Scientist: The target is nicotinamide-nucleotide amidase from Eubacteriales, or possibly one domain of it. What site does our 71-residue minibinder sit on?

Target sequence: MRNNDLTEAFVKKLIEKNLHVCCAESCTGGLVAAHIINISGASAVINESYITYSNEAKNRILGVNKNDLDTLGAVSDKVCEQMALGCRTKSDSDIGISTTGIAGPDGGTDEKPVGTVYIGISTKNSTKAYECHFEGNRDEVRMQSVLKAIELAYFTIEKI

Starting binder sequence: QPPPLSLEARVRIYEEYFEAVEARVRERARERGEDLSEEEIVQEAPSYYVKYGDEAIPRLIRERMEEEARQ

Predicted complex (target, then binder):
């Protein structure tokens, strides 16, 4: 078991507060939602989530602005925020979680090297993306993204 | 290597660290003469956590694991 895994605590807190979560995942490919669903009782707090791996899917399913995708790219704070907001509103959830980033081994630039991942958190009061930098291979970057997304979501729901 | 901490002990470390991060955000705002609302502190604190928590939390967990192994 990983020492920084808060998933069970997150699901328990969602149940306690009667909150629902929805995920909009790109680089993590559904692993955030799968981690949440792995916890007993998760059916009370998650109804659906979206794997929007292509830019077309981000636009069509979650309403991510096409011009932002074209100019800023999918790995950006603005796109990440729109993904989280989009999944939260489309699913009628209390919290939306989004992931978009460069898990590698290819795709990095000097400005956004491999391991750059944006994690978005959306509630009715705010929507914000957090820029993370993870080390490791593709699987390690993806799993660190999953765990960090849950940590940030936990931190957020403690306040609502 | 020391045995893993219980889930409860790990959660307590995270919660205490989150509180410390919020306190640090409030302190920095005061030093800069900024009057941040509670909502602004909540939005800013995760940025600090992302920046520093990746090093801090694993260290705190390892320290607690080593401490418990000595008992």
């Amino acid at each position: 078991m990983r020492n920084n895994d808060l998933t069970e605590a997150f699901v328990k807190k969602l149940i306690e507060k009667n909150l629902h979560v929805c995920c909009a995942e790109s680089c993590t490919g559904g692993l955030v939602a799968a981690h949440i669903i792995n916890i007993s009782g998760a059916s009370a707090v998650i109804n659906e989530s979206y794997i929007t791996y292509s830019n077309e899917a981000k636009n069509r399913i979650l309403g991510v602005n096409k011009n932002d995708l074209d100019t800023l790219g999918a790995v950006s704070d603005k796109v990440c925020e729109q993904m989280a907001l989009g999944c939260r509103t489309k699913s009628d959830s209390d919290i939306g979680i989004s992931t978009t980033g460069i898990a590698g081994p290819d795709g990095g630039t000097d400005e956004k090297p491999v391991g750059t991942v944006y994690i978005g958190i959306s509630t009715k009061n705010s929507t914000k993306a957090y820029e993370c930098h993870f080390e490791g291979n593709r699987d390690e970057v993806r799993m660190q993204s999953v765990l960090k997304a849950i940590e940030l979501a936990y931190f957020t729901i403690e306040k609502i | 290597q020391p045995p893993p901490l219980s889930l409860e002990a790990r959660v307590r470390i995270y919660e205490e660290y989150f509180e410390a991060v919020e306190a640090r955000v409030r302190e920095r705002a005061r030093e800069r003469g900024e009057d941040l609302s509670e909502e602004e502190i909540v939005q800013e604190a995760p940025s600090y956590y992302v920046k520093y928590g990746d090093e801090a939390i694993p260290r705190l967990i390892r320290e607690r694991m080593e401490e418990e192994a000595r008992q």

Colleague: It lays two helices across a mostly helical surface bordered by strands. The target offers a hydrophobic patch around Y130, L152 and F155, with charged residues such as K148, E151 and K159 nearby. All structures here are predictions, and the effects on binding are computed from them rather than measured.

Scientist: What does the substitution F18V do in the binder's first helix?

Colleague: Computed binding goes down sharply. Valine still touches the target's F155, as phenylalanine does, but probably covers that ring less fully. Elsewhere, binder V11 gains contact with target Y154, while binder Y14 loses its hydrogen bond to the backbone of target N4. The starting sequence remains the working design.

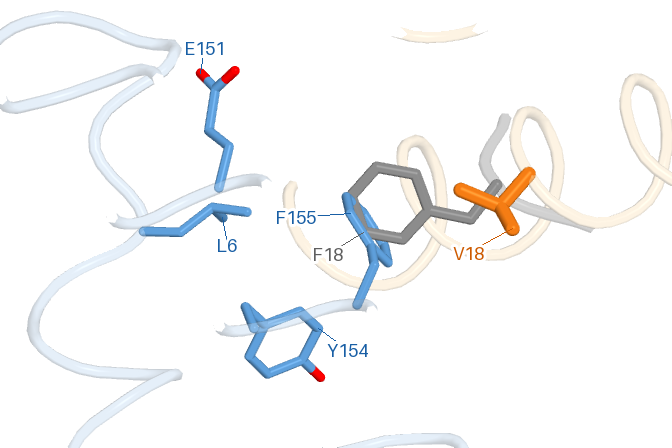
F18V is shown with target L6, E151, Y154 and F155, the old side chain in gray, the new one in orange and target residues in blue. Throughout, dashed lines are the polar contacts of just the one model drawn; a bond that most other predictions lack is treated as absent in the text.

Scientist: And F18V together with L7V and M65Q?

Colleague: That mutant is predicted to bind far worse. In the working design, L7 rests against target E8, F18 meets target F155, and M65 grazes target N3. The mutant cannot be placed reliably, so its contacts are unknown, though F18V alone already carries a large penalty.

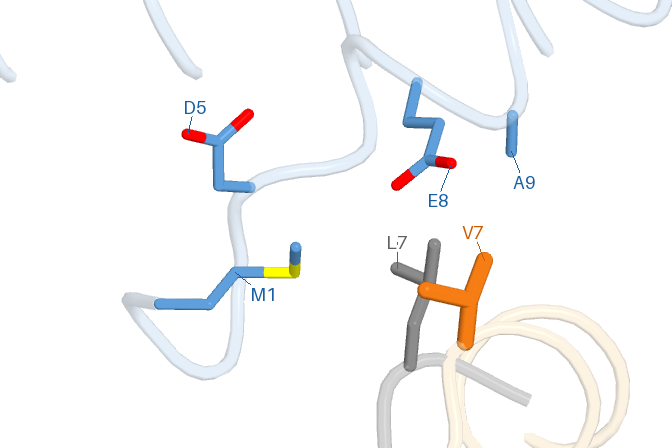
L7V is shown with target M1, D5, E8 and A9.

Scientist: What about Q1G, L7H and R30A?

Colleague: Predicted affinity rises, and this becomes the working design. Binder position 7, in the first helix, trades leucine's contact with target E8 for a histidine that lies against target D5 and hydrogen-bonds to its backbone. Binder V11 gains target L6 and A9, although contacts with target N3 and N4 are lost. Positions 1 and 30 have no consistent contact before or after, so the polar histidine is the likeliest contributor, but no mutant isolates it.

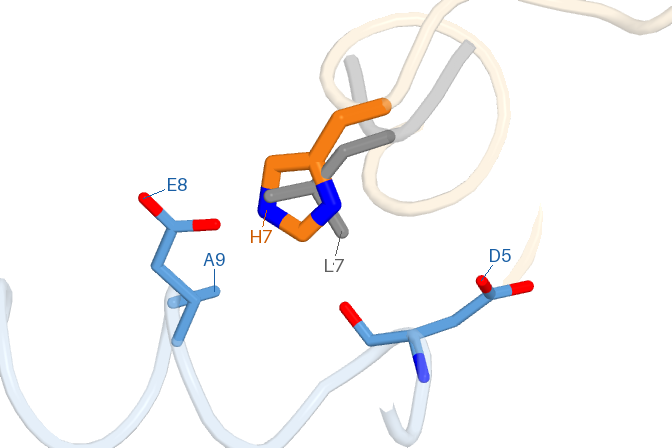
L7H is shown with target D5, E8 and A9.

Scientist: How do P2L, E22L and V42L fare on that background?

Colleague: The calculation strongly disfavors them. Binder E22 gives up its salt bridge to target K159, both L22 and L42 settle against that lysine, and binder E19 takes over the charge pairing. L2, in the opening loop, has no lasting contact. These changes do not clearly explain so large a drop.

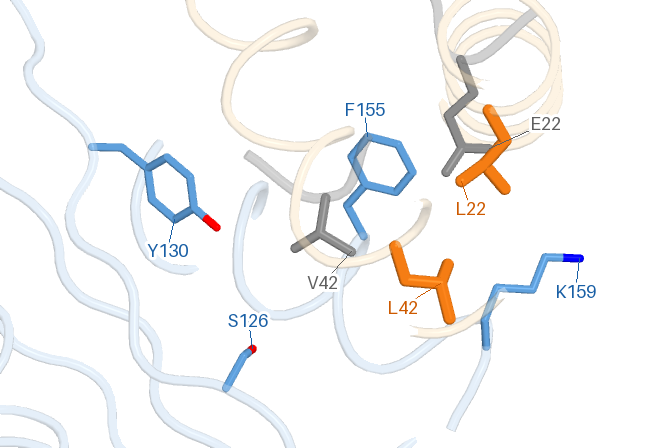
E22L and V42L are shown with target S126, Y130, F155 and K159.

Scientist: What happens with S47A alone, in the second helix?

Colleague: Predicted affinity falls steeply. The serine only brushes target Y130, and the alanine mutant has no dependable placement. Such a slight contact does not account for the result.

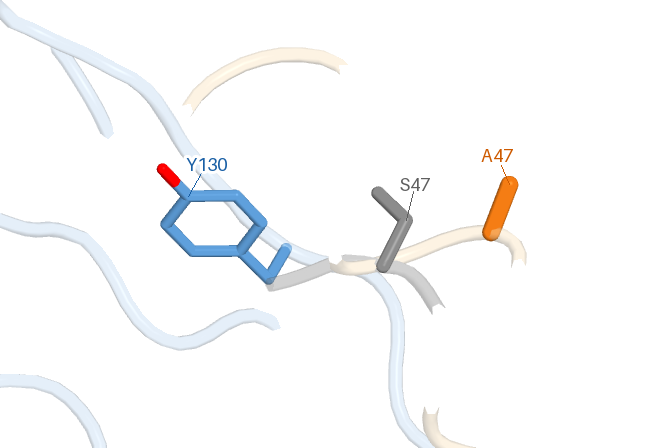
S47A is shown near target Y130, with the mutant laid onto the earlier design's pose.

Scientist: And Q43H, one turn away?

Colleague: It is expected to be a much weaker binder. The glutamine only skims target K128 and Y130, and the histidine mutant's binding arrangement is uncertain. Again, the contacts offer no explanation.

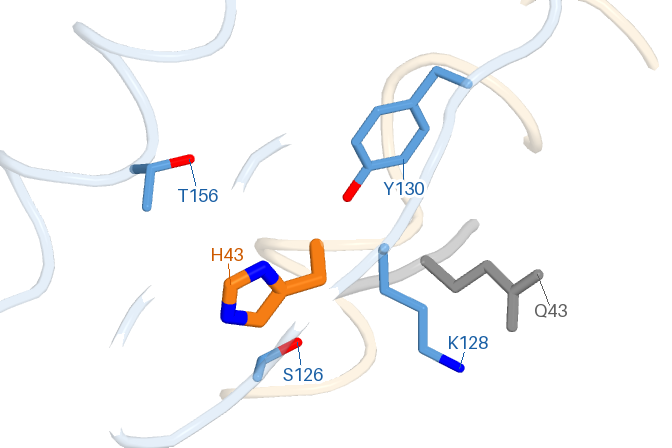
Q43H is shown near target S126, K128, Y130 and T156, overlaid on the earlier design's pose.

Scientist: What do H7F, V42L and Q43E do together?

Colleague: Computed binding goes down. F7 lies against target E8 and A9, but its ring cannot make histidine's hydrogen bond to the D5 backbone. L42 reaches target K159, and E43 makes a backbone hydrogen bond with target K128. Meanwhile, binder Y14 and E15 lose their packing against target F155 and Y154, respectively. The losses may outweigh the gains, though no single substitution can be blamed.

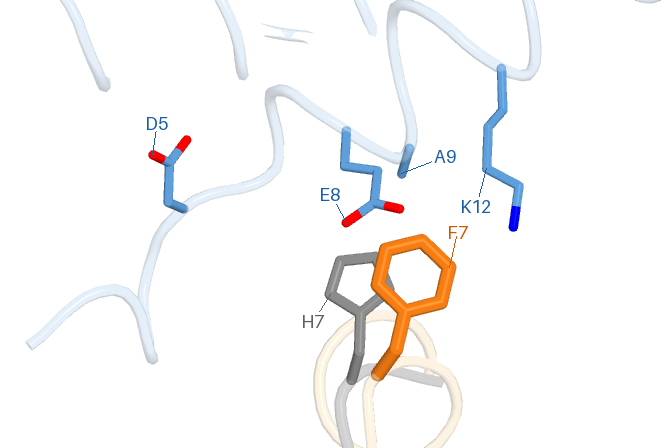
H7F is shown with target D5, E8, A9 and K12.

Scientist: How about E15W, P46D and D54E?

Colleague: This mutant is predicted to bind much worse. In the working design, E15 hydrogen-bonds to target Y154, P46 rests on target Y130, and D54 forms a salt bridge with target K148. No trustworthy complex emerges for the mutant. Placing a charged aspartate beside the hydrophobic patch could be costly, but the other substitutions may matter too.

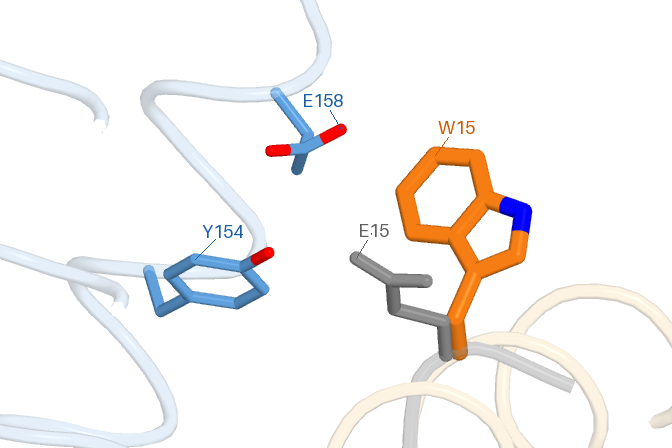
E15W is shown near target Y154 and E158, overlaid on the earlier design's pose.

Scientist: What comes of Y14M, E15K and V42S?

Colleague: Predicted affinity drops a long way. Binder Y14 normally lies against target L6, E151 and F155, while V42 scarcely reaches target Y130. Lysine at 15 might ease repulsion from target E158, but it replaces a hydrogen-bond partner of target Y154. The mutant's position is too uncertain to separate these effects.

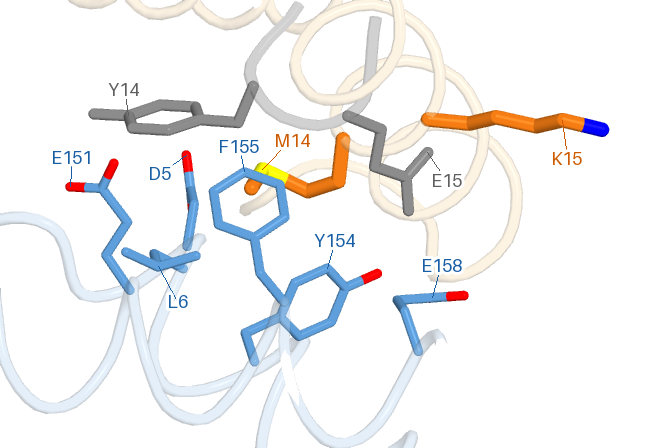
Y14M and E15K are shown with target D5, L6, E151, Y154, F155 and E158.

Scientist: What does P46L do by itself?

Colleague: Computed binding goes up greatly, and this mutant becomes the working design. Proline at this second-helix position contacts only target Y130, whereas leucine reaches Y130, L152 and F155. The larger nonpolar side chain probably fills the hydrophobic patch better, and removing proline may also steady the helix. In addition, binder Y14 gains a hydrogen bond to target D5, and binder E39 meets target N125.

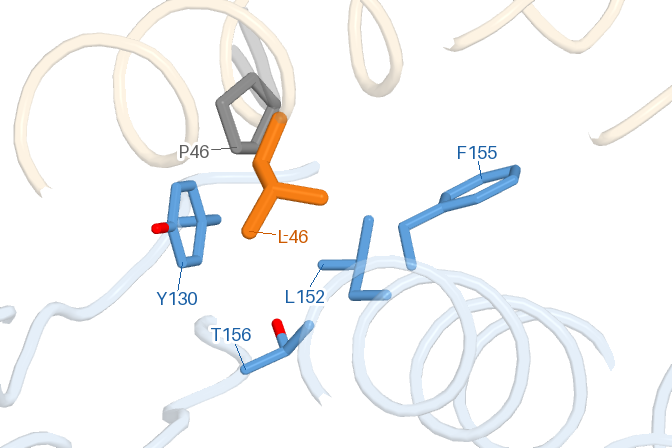
P46L is shown with target Y130, L152, F155 and T156.

Scientist: And adding S47L, Y49N and V50H?

Colleague: The result is expected to be a far weaker binder. In the working design, S47 is marginal to the interface, but Y49 spans target K148, E151, L152 and F155 and hydrogen-bonds to E151, while V50 meets target C132 and L152. The mutant cannot be positioned with confidence. Polar replacements at 49 and 50 plausibly spoil that hydrophobic cover.

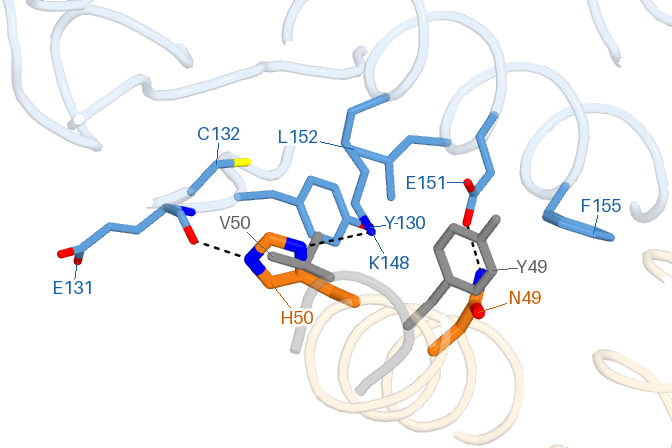
Y49N and V50H are shown with target C132, K148, E151, L152 and F155.

Scientist: What about F18L, E22D and E39K?

Colleague: They are heavily disfavored by the calculation. L18 keeps target F155 but loses phenylalanine's contact with K159, and the shorter D22 hardly reaches that lysine. Position 39 shifts from target N125 to S126. Binder H7 also loses its hydrogen bond, and Y49 its contact with target L152. Reduced reach at 18 and 22 may be part of the cause.

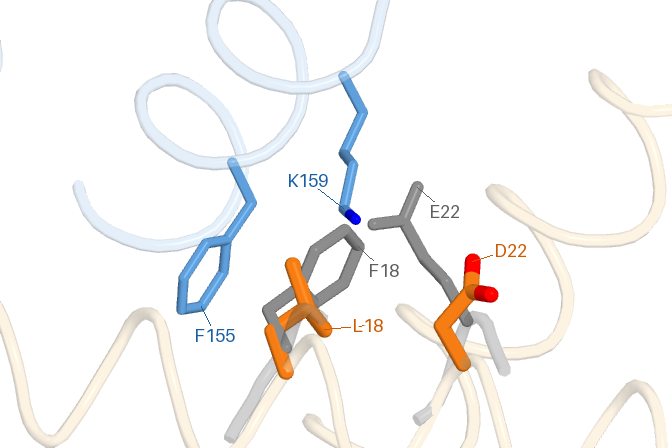
F18L and E22D are shown with target F155 and K159.

Scientist: How do R10K, F18M and Q43R compare?

Colleague: Computed binding falls substantially. Binder R10 forms a salt bridge with target D5 in the working design, yet K10 holds no stable contact despite having the same charge. M18 retains target F155 but not K159, and R43 touches target K128 as glutamine does. Binder Y49 again loses target L152. Preserving charge or hydrophobicity alone appears insufficient.

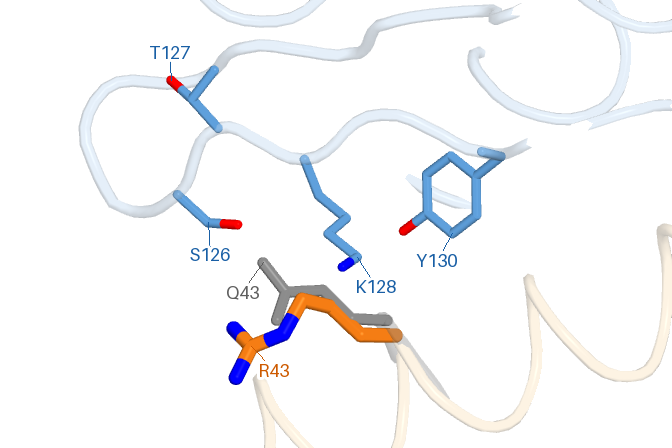
Q43R is shown with target S126, T127, K128 and Y130.

Scientist: What is the effect of V11F, V42D and S47L?

Colleague: The mutant is predicted to bind far worse. F11 adds target Y154 to valine's contacts with L6 and A9, D42 stays against target K159, and L47 meets target Y130 more fully. However, binder R10 and Y14 lose their salt bridge and hydrogen bond to target D5, gaining contacts with N3 and N4. The bulky ring may disturb that network, though its effect is not isolated.

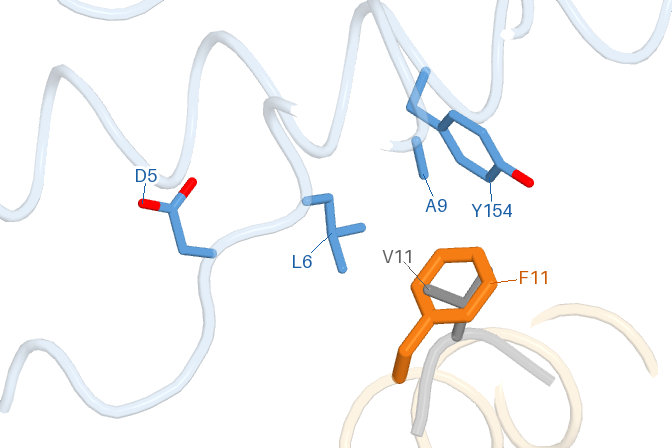
V11F is shown with target D5, L6, A9 and Y154.

Scientist: And V42Y alone?

Colleague: Predicted affinity is about the same, so the working design keeps valine. Tyrosine retains the contact with target K159 and adds a hydrogen bond to target T156. Binder E39 and Q43 gain hydrogen bonds to target S126, while some packing against target D5 and N125 disappears. The changes may simply offset each other.

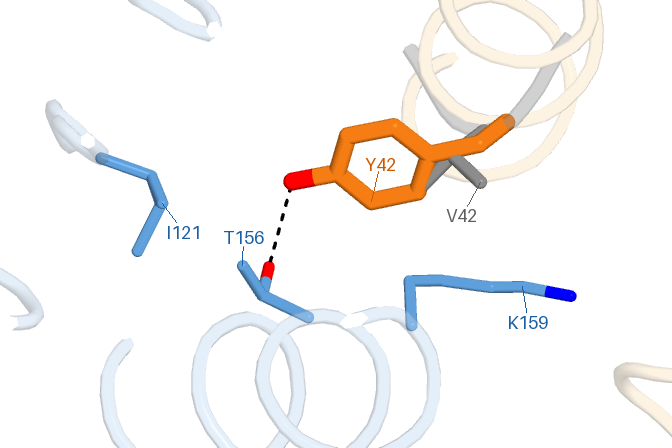
V42Y is shown with target I121, T156 and K159.

Scientist: What does E22F do?

Colleague: Computed binding is essentially unchanged, and glutamate stays. Phenylalanine lies against target K159 in place of the salt bridge, binder E19 pairs with that lysine instead, and binder E39 hydrogen-bonds to target N125. The E22 salt bridge therefore seems replaceable, so its loss alone is unlikely to explain the mutants containing E22L or E22D.

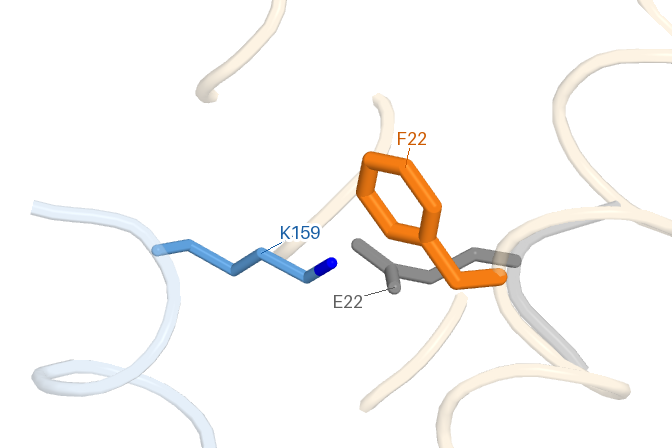
E22F is shown with target K159.

Scientist: Which design comes out best overall?

Colleague: The one carrying Q1G, L7H, R30A and P46L. It is predicted to bind far better than the starting design, with a confidently modelled interface.

Its sequence is: GPPPLSHEARVRIYEEYFEAVEARVRERAAERGEDLSEEEIVQEALSYYVKYGDEAIPRLIRERMEEEARQ

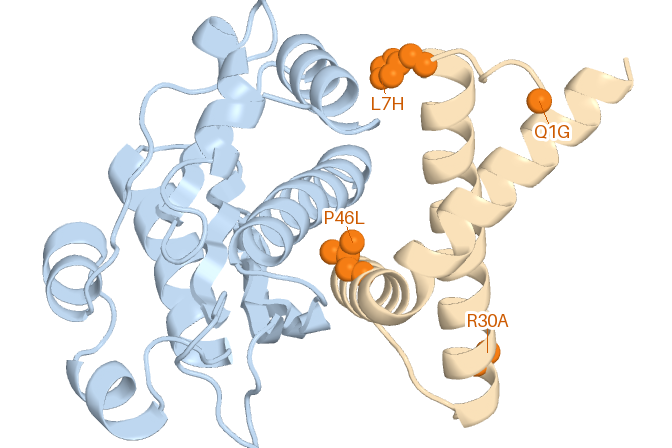
The whole final complex is shown with the target in pale blue, the binder in pale orange and the side chains that differ from the start as orange spheres.

Scientist: So what does this target want from a binder?

Colleague: The predictions favor nonpolar cover over target Y130, L152 and F155. The clearest evidence supports leucine at binder position 46 and phenylalanine at 18, with Y49 and V50 completing the patch. They also favor polar partners for target D5, supplied by binder H7, R10 and Y14 beside a compact V11, although that evidence comes from combined substitutions. At the edges, binder E15 hydrogen-bonds to target Y154 and D54 pairs with target K148. Near target K159 there is some latitude, with glutamate or phenylalanine accepted at binder position 22, and valine or tyrosine at 42.

The calculations argue against shrinking binder F18, making the hydrophobic core more polar, or giving up the bonds to target D5 for extra bulk. They also disfavor S47A and Q43H, so a binder residue with little visible contact is not necessarily free to change.